Let me start with a tryptophan. It sits near the end of a long helix on the target, a broad aromatic side chain at the edge of the surface we want to cover. Beside it are a histidine and a lysine, and further along the same helix come leucines, a valine and a proline. So the site is a greasy strip with charge scattered around it. The target is a HEPN domain-containing protein from an unclassified Mesorhizobium, and the sequence shown may be one domain of it.

A word of caution before we go on: every structure and every binding effect I describe is computed, and none of it has been measured at the bench.

Here is the target sequence: MAKSGPETPKVKARPRVTVSQPLALYAGDLLERTKEYFEAFNHLGSESEKAHLFARYFLFSHALELLLKAYLASKGVSKRGLRLGFGHKIEDIYEAAVALGMPPIGNVKMIANNLDLMNSQQDFRYPSGYKLNVPPPSFCRETYNALHTAIEPRIPTEVLKANLKFHWDFRGKTVIWKDE

And here is the binder we begin with, a minibinder of 74 residues: MKEILARLLEFLAENGRLKWYEKAVKKAAQSGENSEEKVMDLILELMELGLRADGDDEEAEEVRAIRARRAARR

The two are predicted to dock like this:
């Protein structure tokens, strides 16, 4: 039985819950992170197309990976599936996106083959014994823009709906996203 | 309706989601045929969800009924 004490007001801590993040919200987060990496790719090469070669293309490869994963998340692929099911092979992620209804984009397939080969040799992370032949920056931008145009349009509405439904489902609680 | 929309927009702004709303409305407005109907359908759906999120279930049911009548005319 709670003790009958003075009628001092008591600040009540909100109950904490740990739940899986709605995939639509995660897709939005991936889309925003993708933009950050793509903007860095462009910025690091703004004075010269050869500036910061390895850093730029490391970021660009990751931007393509995350953009494709944003599509997969928007189609219901779990966070665990995204982390464990594809690794970092852009071509595998691209083929999964096409299988889930994304229109095929030949430029992505072409770039994915090139970047995946260099990633498999860790060419952006460690010196190699051979000269790298990277896709030209203009081709990279065209490819990113085509892919972004194919993926982005479905995501904002799903983010809004998930956000509003989340506020309804968990009102009055502090939410912690489950580590998945 | 204007009051409910204003409340929705304030809520989205406070939660950092106003840019997402603008993108979604812009896409619906650029959809070509029946774009005005698609924009209204989107806004009504978001208003219903927002009213439920705010705990206003009676108002949310009124908006749902409007959505149902519009859908039935299709």
């Amino acid at each position: 039985m709670a003790k009958s004490g003075p009628e001092t007001p008591k600040v009540k801590a909100r109950p904490r819950v740990t739940v899986s993040q709605p995939l639509a919200l995660y897709a939005g987060d991936l889309l925003e992170r993708t933009k950050e990496y793509f903007e860095a790719f462009n910025h690091l090469g703004s004075e010269s197309e050869k500036a910061h070669l390895f850093a730029r293309y490391f970021l660009f490869s990751h931007a393509l990976e995350l953009l494709l994963k944003a599509y997969l998340a928007s189609k219901g692929v779990s966070k665990r599936g995204l982390r464990l099911g594809f690794g970092h092979k852009i071509e595998d992620i691209y083929e999964a996106a096409v299988a889930l209804g994304m229109p095929p984009i030949g430029n992505v397939k072409m770039i994915a083959n090139n970047l995946d080969l260099m990633n498999s040799q860790q060419d952006f992370r460690y010196p190699s014994g051979y000269k790298l032949n990277v896709p030209p920056p203009s081709f990279c931008r065209e490819t990113y823009n085509a892919l972004h145009t194919a993926i982005e349009p479905r995501i904002p509405t799903e983010v809004l709906k998930a956000n509003l439904k989340f506020h309804w489902d968990f009102r009055g609680k502090t939410v912690i996203w489950k580590d998945e | 309706m204007k009051e409910i929309l204003a409340r929705l927009l304030e809520f989205l702004a406070e939660n950092g989601r106003l840019k997402w709303y603008e993108k979604a409305v812009k896409k619906a407005a650029q959809s070509g045929e029946n774009s005005e109907e698609k924009v209204m359908d989107l806004i009504l759906e978001l208003m219903e969800l927002g009213l439920r999120a705010d705990g206003d279930d009676e108002e949310a049911e009124e908006v749902r009924a409007i959505r149902a009548r519009r859908a039935a005319r299709r």

That tryptophan is W168 on the target, and its neighbors are H167 and K165. The binder lays three helices against the site. Helix 1 brings L8, F11, L12 and N15 towards L160, L164 and H167. Helix 2 brings W20, the widest contact of all, along with K19, which forms a salt bridge with the target's E32. Helix 3 brings L46 and L49 to the leucines, E45 to the target's K161, and A53 to W168. We change the binder a little at a time, always starting from the running best, and at each step you can guess before I tell you.

## Design 1: W20T

We start in the middle of helix 2. W20 on the binder covers six target residues: G28, L31, E32, P156, V159 and L160. The mutation puts a small, polar threonine there. If W20T is applied to the binder, predicted binding will go down, and by a large margin. The starting design remains the running best. The model no longer settles on a placement for the threonine, so there are no new contacts to read. The likely reason is size: threonine has far too little surface to replace an indole ring over that greasy patch.

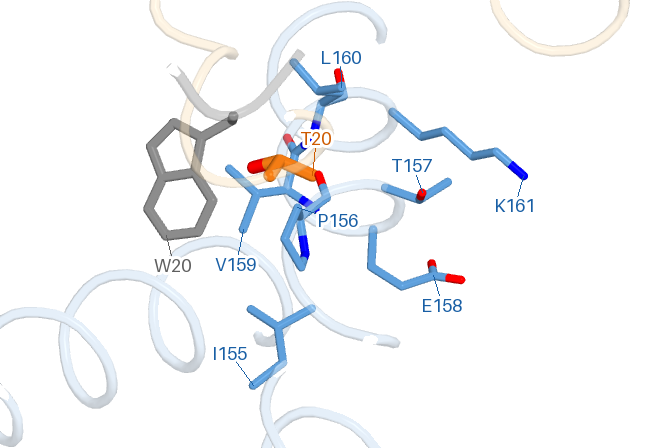
W20T, laid onto the earlier design's pose, with the target's I155, P156, V159 and L160 among the residues drawn; the old side chain is gray, the new one orange and the target blue. These views use one predicted model apiece and draw its polar contacts as dashes; only those that persist from model to model count as bonds in the text.

## Design 2: L8W

Now to the start of helix 1, where the binder's L8 rests against the target's L164. The mutation swaps this leucine for tryptophan, which is also hydrophobic but much larger. L8W is predicted to be unfavorable for binding, a plain loss, and the starting design stays in place. We get no trustworthy position for the new ring. My inference is that the space beside L164 suits a leucine and has trouble taking in something so bulky.

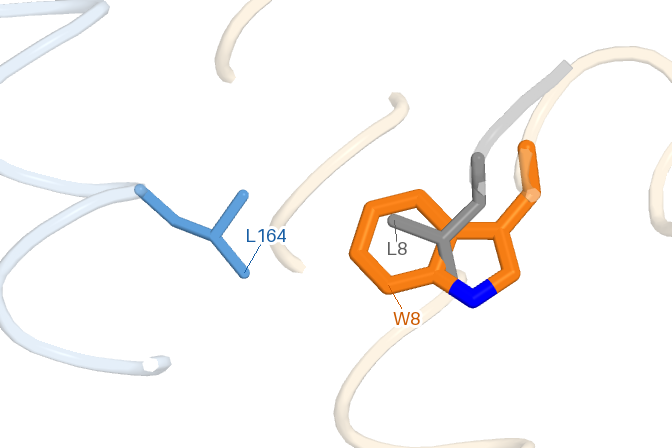
L8W beside the target's L164.

## Design 3: A53K

On helix 3, the binder's A53 is a small residue lying against W168, our opening tryptophan. The mutation replaces it with lysine, which is long and positively charged. Our model estimates that A53K diminishes binding, and heavily. The running best doesn't change. The lysine has no reliable modelled position. The target already has K161 and K165 in this neighborhood, so added bulk and added positive charge are both plausible culprits, and this design can't separate them.

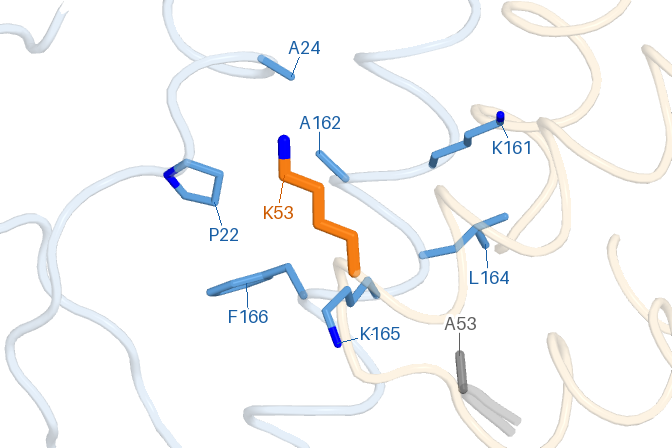
A53K, laid onto the earlier design's pose, near the target's K161, L164 and K165.

## Design 4: F11I

Back on helix 1, the binder's F11 packs against L164 and H167 of the target. The mutation trades the aromatic ring for isoleucine, which is smaller but still hydrophobic. If F11I is applied to the binder, predicted binding will go up, a clear gain. F11I becomes the running best, and everything that follows carries it. Curiously, I11 itself makes only a light contact with L164. Meanwhile the binder's N15 picks up a hydrogen bond to the target's N163 and packs against it. Perhaps the smaller side chain lets the neighboring helix turn sit closer.

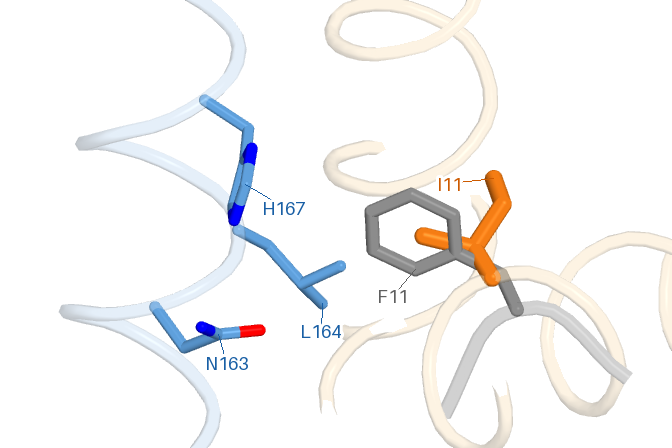
F11I with the target's N163, L164 and H167.

## Design 5: N15L + W20I

Two mutations arrive together. N15 on the binder hydrogen-bonds to the target's N163 and H167, and W20 still covers its six residues. Leucine replaces the first and isoleucine the second, so both positions become purely aliphatic. N15L + W20I is predicted to be strongly unfavorable for binding, and F11I remains the running best. Neither new side chain gets a dependable placement. We can't divide the blame, but the pair gives up both a polar partner for N163 and H167 and the large aromatic surface of W20, and either loss could hurt.

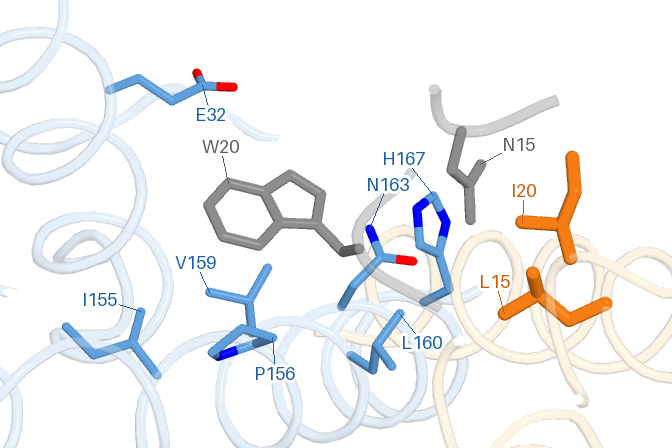
N15L and W20I, laid onto the earlier design's pose, with the target's E32, P156, V159, L160, N163 and H167.

## Design 6: A24K

One turn along helix 2 from W20 is the binder's A24, lightly touching P156, T157 and L160 of the target. The mutation turns that methyl group into a lysine side chain. Our model estimates that A24K diminishes binding by a large amount, and the running best stands. The lysine's position is unresolved in the model. Lysine brings both length and charge to a close contact, so it is worth asking which one matters.

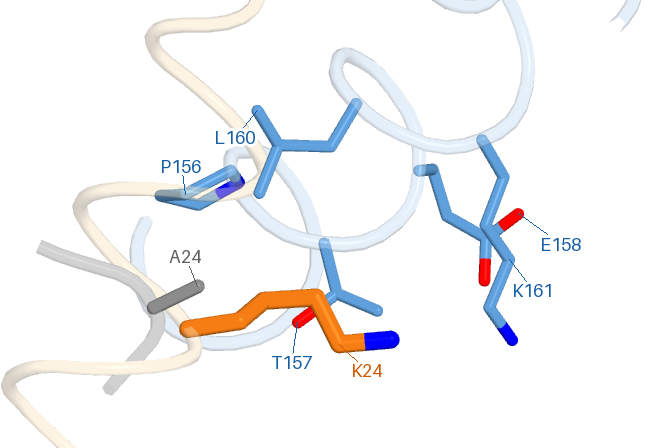
A24K, laid onto the earlier design's pose, near the target's P156, T157, L160 and K161.

## Design 7: A24V

The same position gives us a cleaner question. A24 has the same light contacts with P156, T157 and L160, but now the mutation is to valine, uncharged and only slightly larger. If A24V is applied to the binder, predicted binding will go down, again by a large margin. F11I is still the running best. Valine, too, has no settled placement. Since an uncharged residue also fails here, the simplest inference is that there is little room beyond alanine.

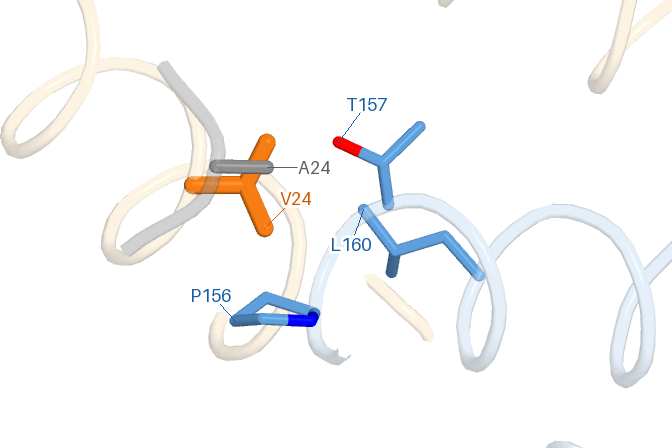
A24V, laid onto the earlier design's pose, with the target's P156, T157 and L160.

## Design 8: R52K

On helix 3, the binder's R52 just grazes W168. The mutation to lysine keeps the positive charge and changes the shape of the group that carries it. R52K is predicted to be highly unfavorable for binding, so we stay with the running best. The model offers no firm position for K52. Such a light contact doesn't account for so large a drop, and I'd rather leave it unexplained than invent a story.

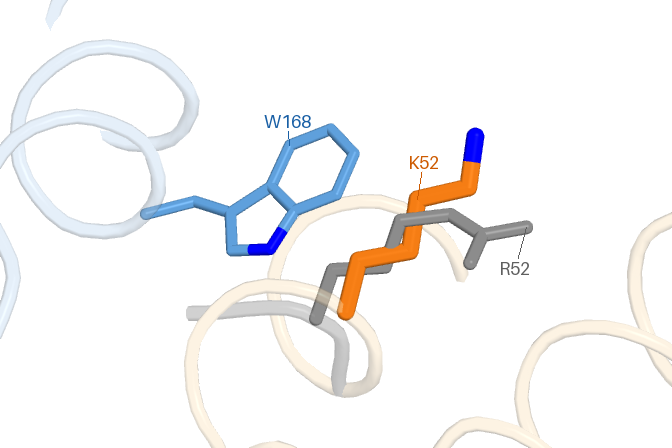
R52K, laid onto the earlier design's pose, beside the target's W168.

## Design 9: K27N

Further along helix 2, the binder's K27 makes a salt bridge with the target's E152 and packs against P153. The mutation to asparagine removes the charge and shortens the side chain. Our model estimates that K27N boosts binding, a clear improvement. The running best now carries F11I and K27N. The asparagine keeps hold of E152 through a hydrogen bond instead of a salt bridge. It may be that a short polar side chain fits this edge more easily than a long charged one.

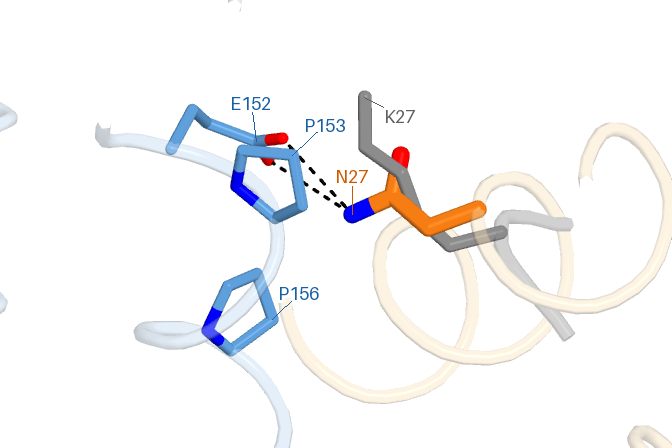
K27N with the target's E152, P153 and P156.

## Design 10: L46V

In the middle of helix 3, the binder's L46 packs against both L160 and L164, the two leucines at the heart of the target's strip. The mutation to valine trims it slightly. If L46V is applied to the binder, predicted binding will go down, and sharply. The running best is unchanged. V46 now only brushes the two leucines. Elsewhere, A53 gains packing on W168, while N15 loses its packing on N163. The likely reason is that valine is too short to fill the space leucine fills.

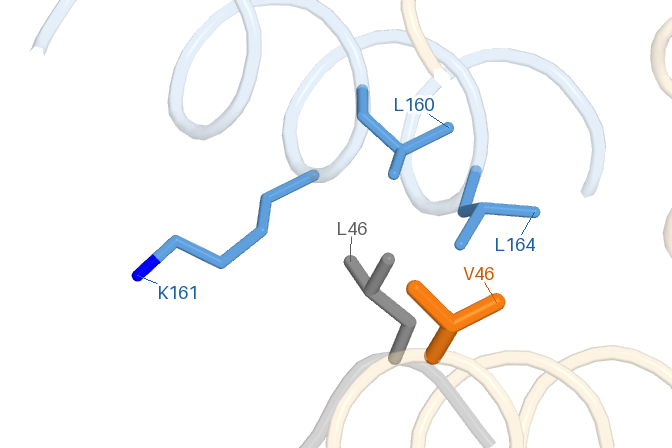
L46V with the target's L160, K161 and L164.

## Design 11: L46Y

Here we go the other way at the same position. L46, with the same two leucine contacts, becomes tyrosine, larger and carrying a hydroxyl. L46Y is predicted to be strongly unfavorable for binding, and the running best holds. No believable placement emerges for the ring. With a smaller and a larger residue both failing, the inference is that this spot is closely matched to leucine's size.

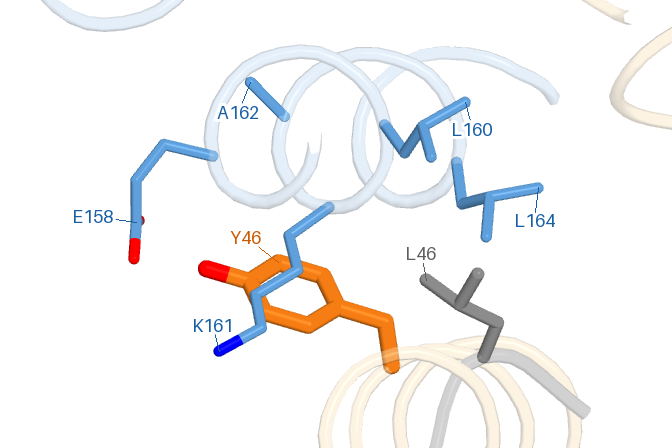
L46Y, laid onto the earlier design's pose, with the target's L160, K161 and L164.

## Design 12: N27R + D54A

Another pair. The binder's N27 hydrogen-bonds to E152, and D54, on helix 3, lightly touches W168. Arginine goes in at 27 and alanine at 54. Our model estimates that N27R + D54A greatly diminishes binding, so neither is kept. Yet the contacts look respectable: R27 forms a salt bridge with E152 and packs on P153, and A54 packs on W168. The contacts don't explain the loss, and we can't say which mutation causes it. The lesson is a general one: an added salt bridge doesn't guarantee a better predicted binder.

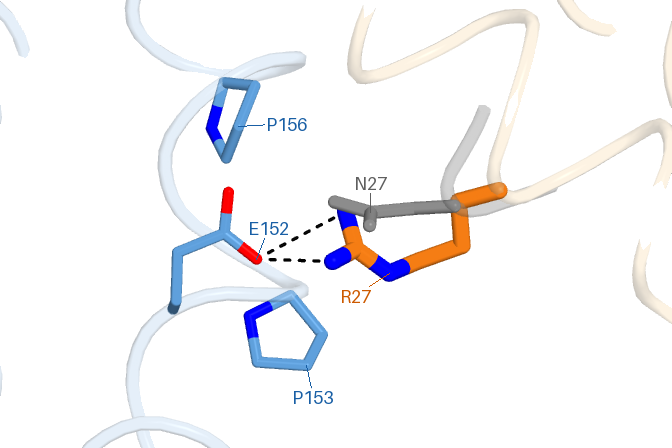
N27R with the target's E152, P153 and P156.

## Design 13: E14Q

On helix 1, the binder's E14 has no lasting contact with the target. The mutation to glutamine removes its negative charge and keeps nearly the same shape. If E14Q is applied to the binder, predicted binding will stay about flat, and the running best keeps its glutamate. Q14 makes no steady contact either, though A53 gains packing on W168. A side chain that doesn't engage the target plausibly has little to lose.

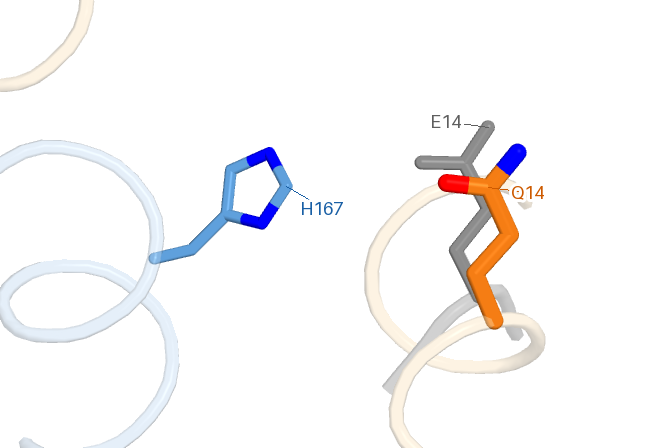
E14Q near the target's H167.

## Design 14: I11N

We return to position 11, where isoleucine now packs on the target's H167. The mutation to asparagine swaps a hydrophobic side chain for a polar one. I11N is predicted to be roughly neutral for binding, and I11 stays in the running best. N11 lightly touches L164, while L12 loses its packing on L164 and N15 its packing on N163. Since the swap costs so little, position 11 probably sits at the margin of the greasy contact rather than in its core.

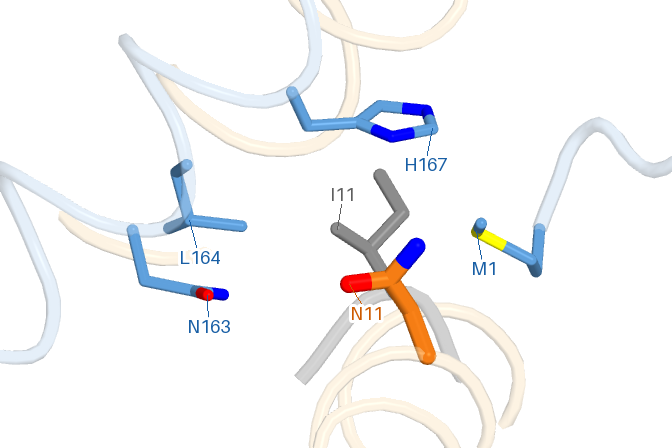
I11N with the target's N163, L164 and H167.

## Design 15: A6R + K23A

Two mutations again. The binder's A6, on helix 1, has no steady contact with the target. K23, on helix 2, forms a salt bridge with E32 and packs on P156. Arginine goes in at 6 and alanine at 23. Our model estimates that A6R + K23A boosts binding, a clear gain. The running best now carries A6R, K23A, F11I and K27N. R6 still makes no steady contact, and A23 keeps the packing on P156 without the salt bridge. K19 also pairs with E32, which may soften that loss, but the credit belongs to the pair.

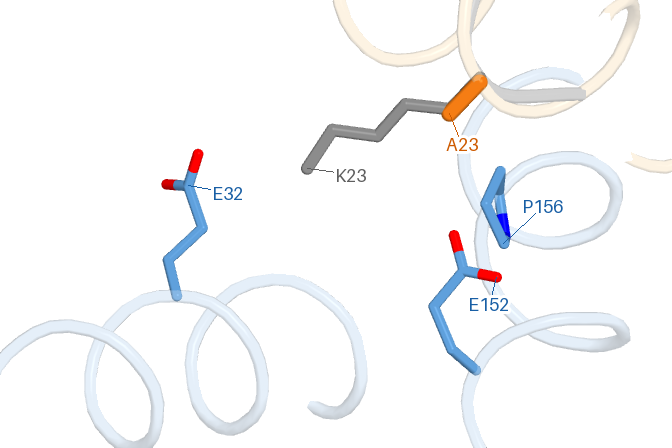
K23A with the target's E32, E152 and P156.

## Design 16: I11Y + N27Y

Tyrosine goes in at two places. The binder's I11 lightly touches L164, and N27 hydrogen-bonds to E152 and packs on P153. If I11Y + N27Y is applied to the binder, predicted binding will go down by a large margin, and the running best survives. Neither tyrosine has a modelled position we can rely on. Both are much bulkier than what they replace, so crowding is a fair guess, though we can't say at which position.

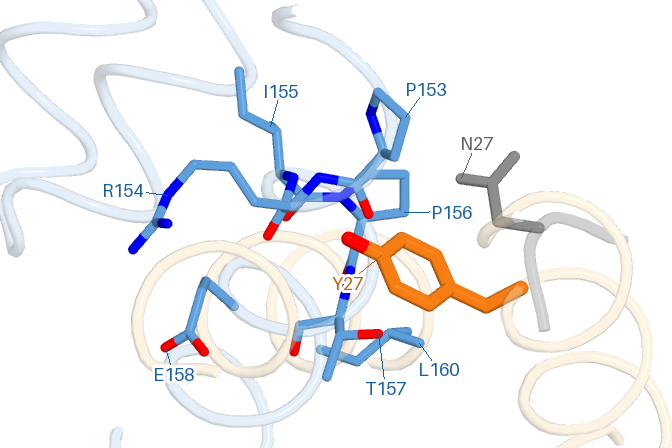
N27Y, laid onto the earlier design's pose, with the target's P153, I155, P156 and L160.

## Design 17: I4P + I11Y

Tyrosine at 11 comes back, this time with proline at 4. I4 has no steady contact with the target, and I11 lightly touches L164. I4P + I11Y is predicted to be unfavorable for binding, a plain loss, so neither is adopted. Y11 does make contacts, packing on L164 and H167 and hydrogen-bonding to H167. But L12 loses its packing on L164, and N15 loses both its hydrogen bond to N163 and its packing there. Proline tends to disrupt helices, so it may contribute, but the two effects stay tangled.

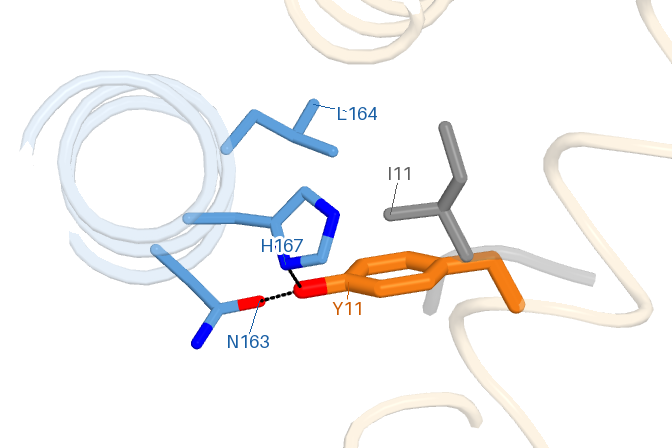
I11Y with the target's N163, L164 and H167.

## Where we end up

The overall best is the running best from A6R + K23A, with F11I and K27N beneath it. It is predicted to bind far better than the starting design: MKEILRRLLEILAENGRLKWYEAAVKNAAQSGENSEEKVMDLILELMELGLRADGDDEEAEEVRAIRARRAARR

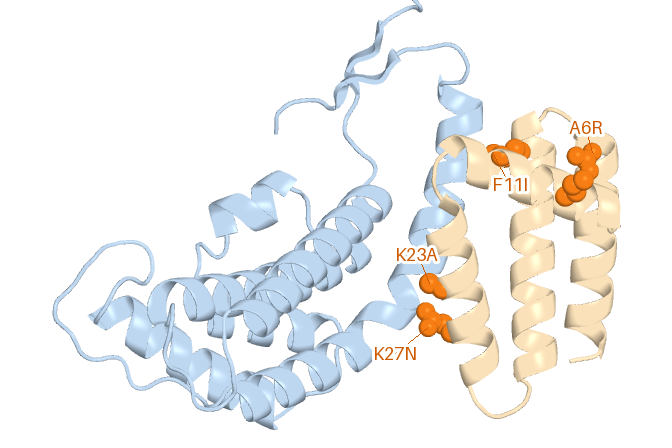
The whole final complex, target in pale blue and binder in pale orange, with the side chains that differ from the start as orange spheres.

So what does this target want from a binder? The predictions favor a well-fitted hydrophobic core against the strip from P156 to L164. W20 is its anchor and wants a large aromatic: threonine alone fails badly, and isoleucine fails in company with N15L. L46 wants leucine, since both valine and tyrosine lose heavily. L8 also does better as leucine than as tryptophan. A24 wants to stay small, and A53 does not accept lysine.

Around that core, the predictions favor polar groups that fit. K19 with E32 and E45 with K161 persist in the final model, though neither is tested directly. N15 reaches N163, but its only replacement comes alongside W20I. At 27, asparagine is favored over lysine; arginine and tyrosine appear only in losing pairs. R52 is best left alone, for reasons we can't see.

Position 11 is more forgiving: isoleucine is favored over phenylalanine, asparagine is about level with isoleucine, and tyrosine loses in both pairs that contain it. Alanine at 23 is acceptable alongside A6R. What to avoid, then, is bulk in the tight spots, shrinkage at W20 or L46, and the assumption that one more contact always helps.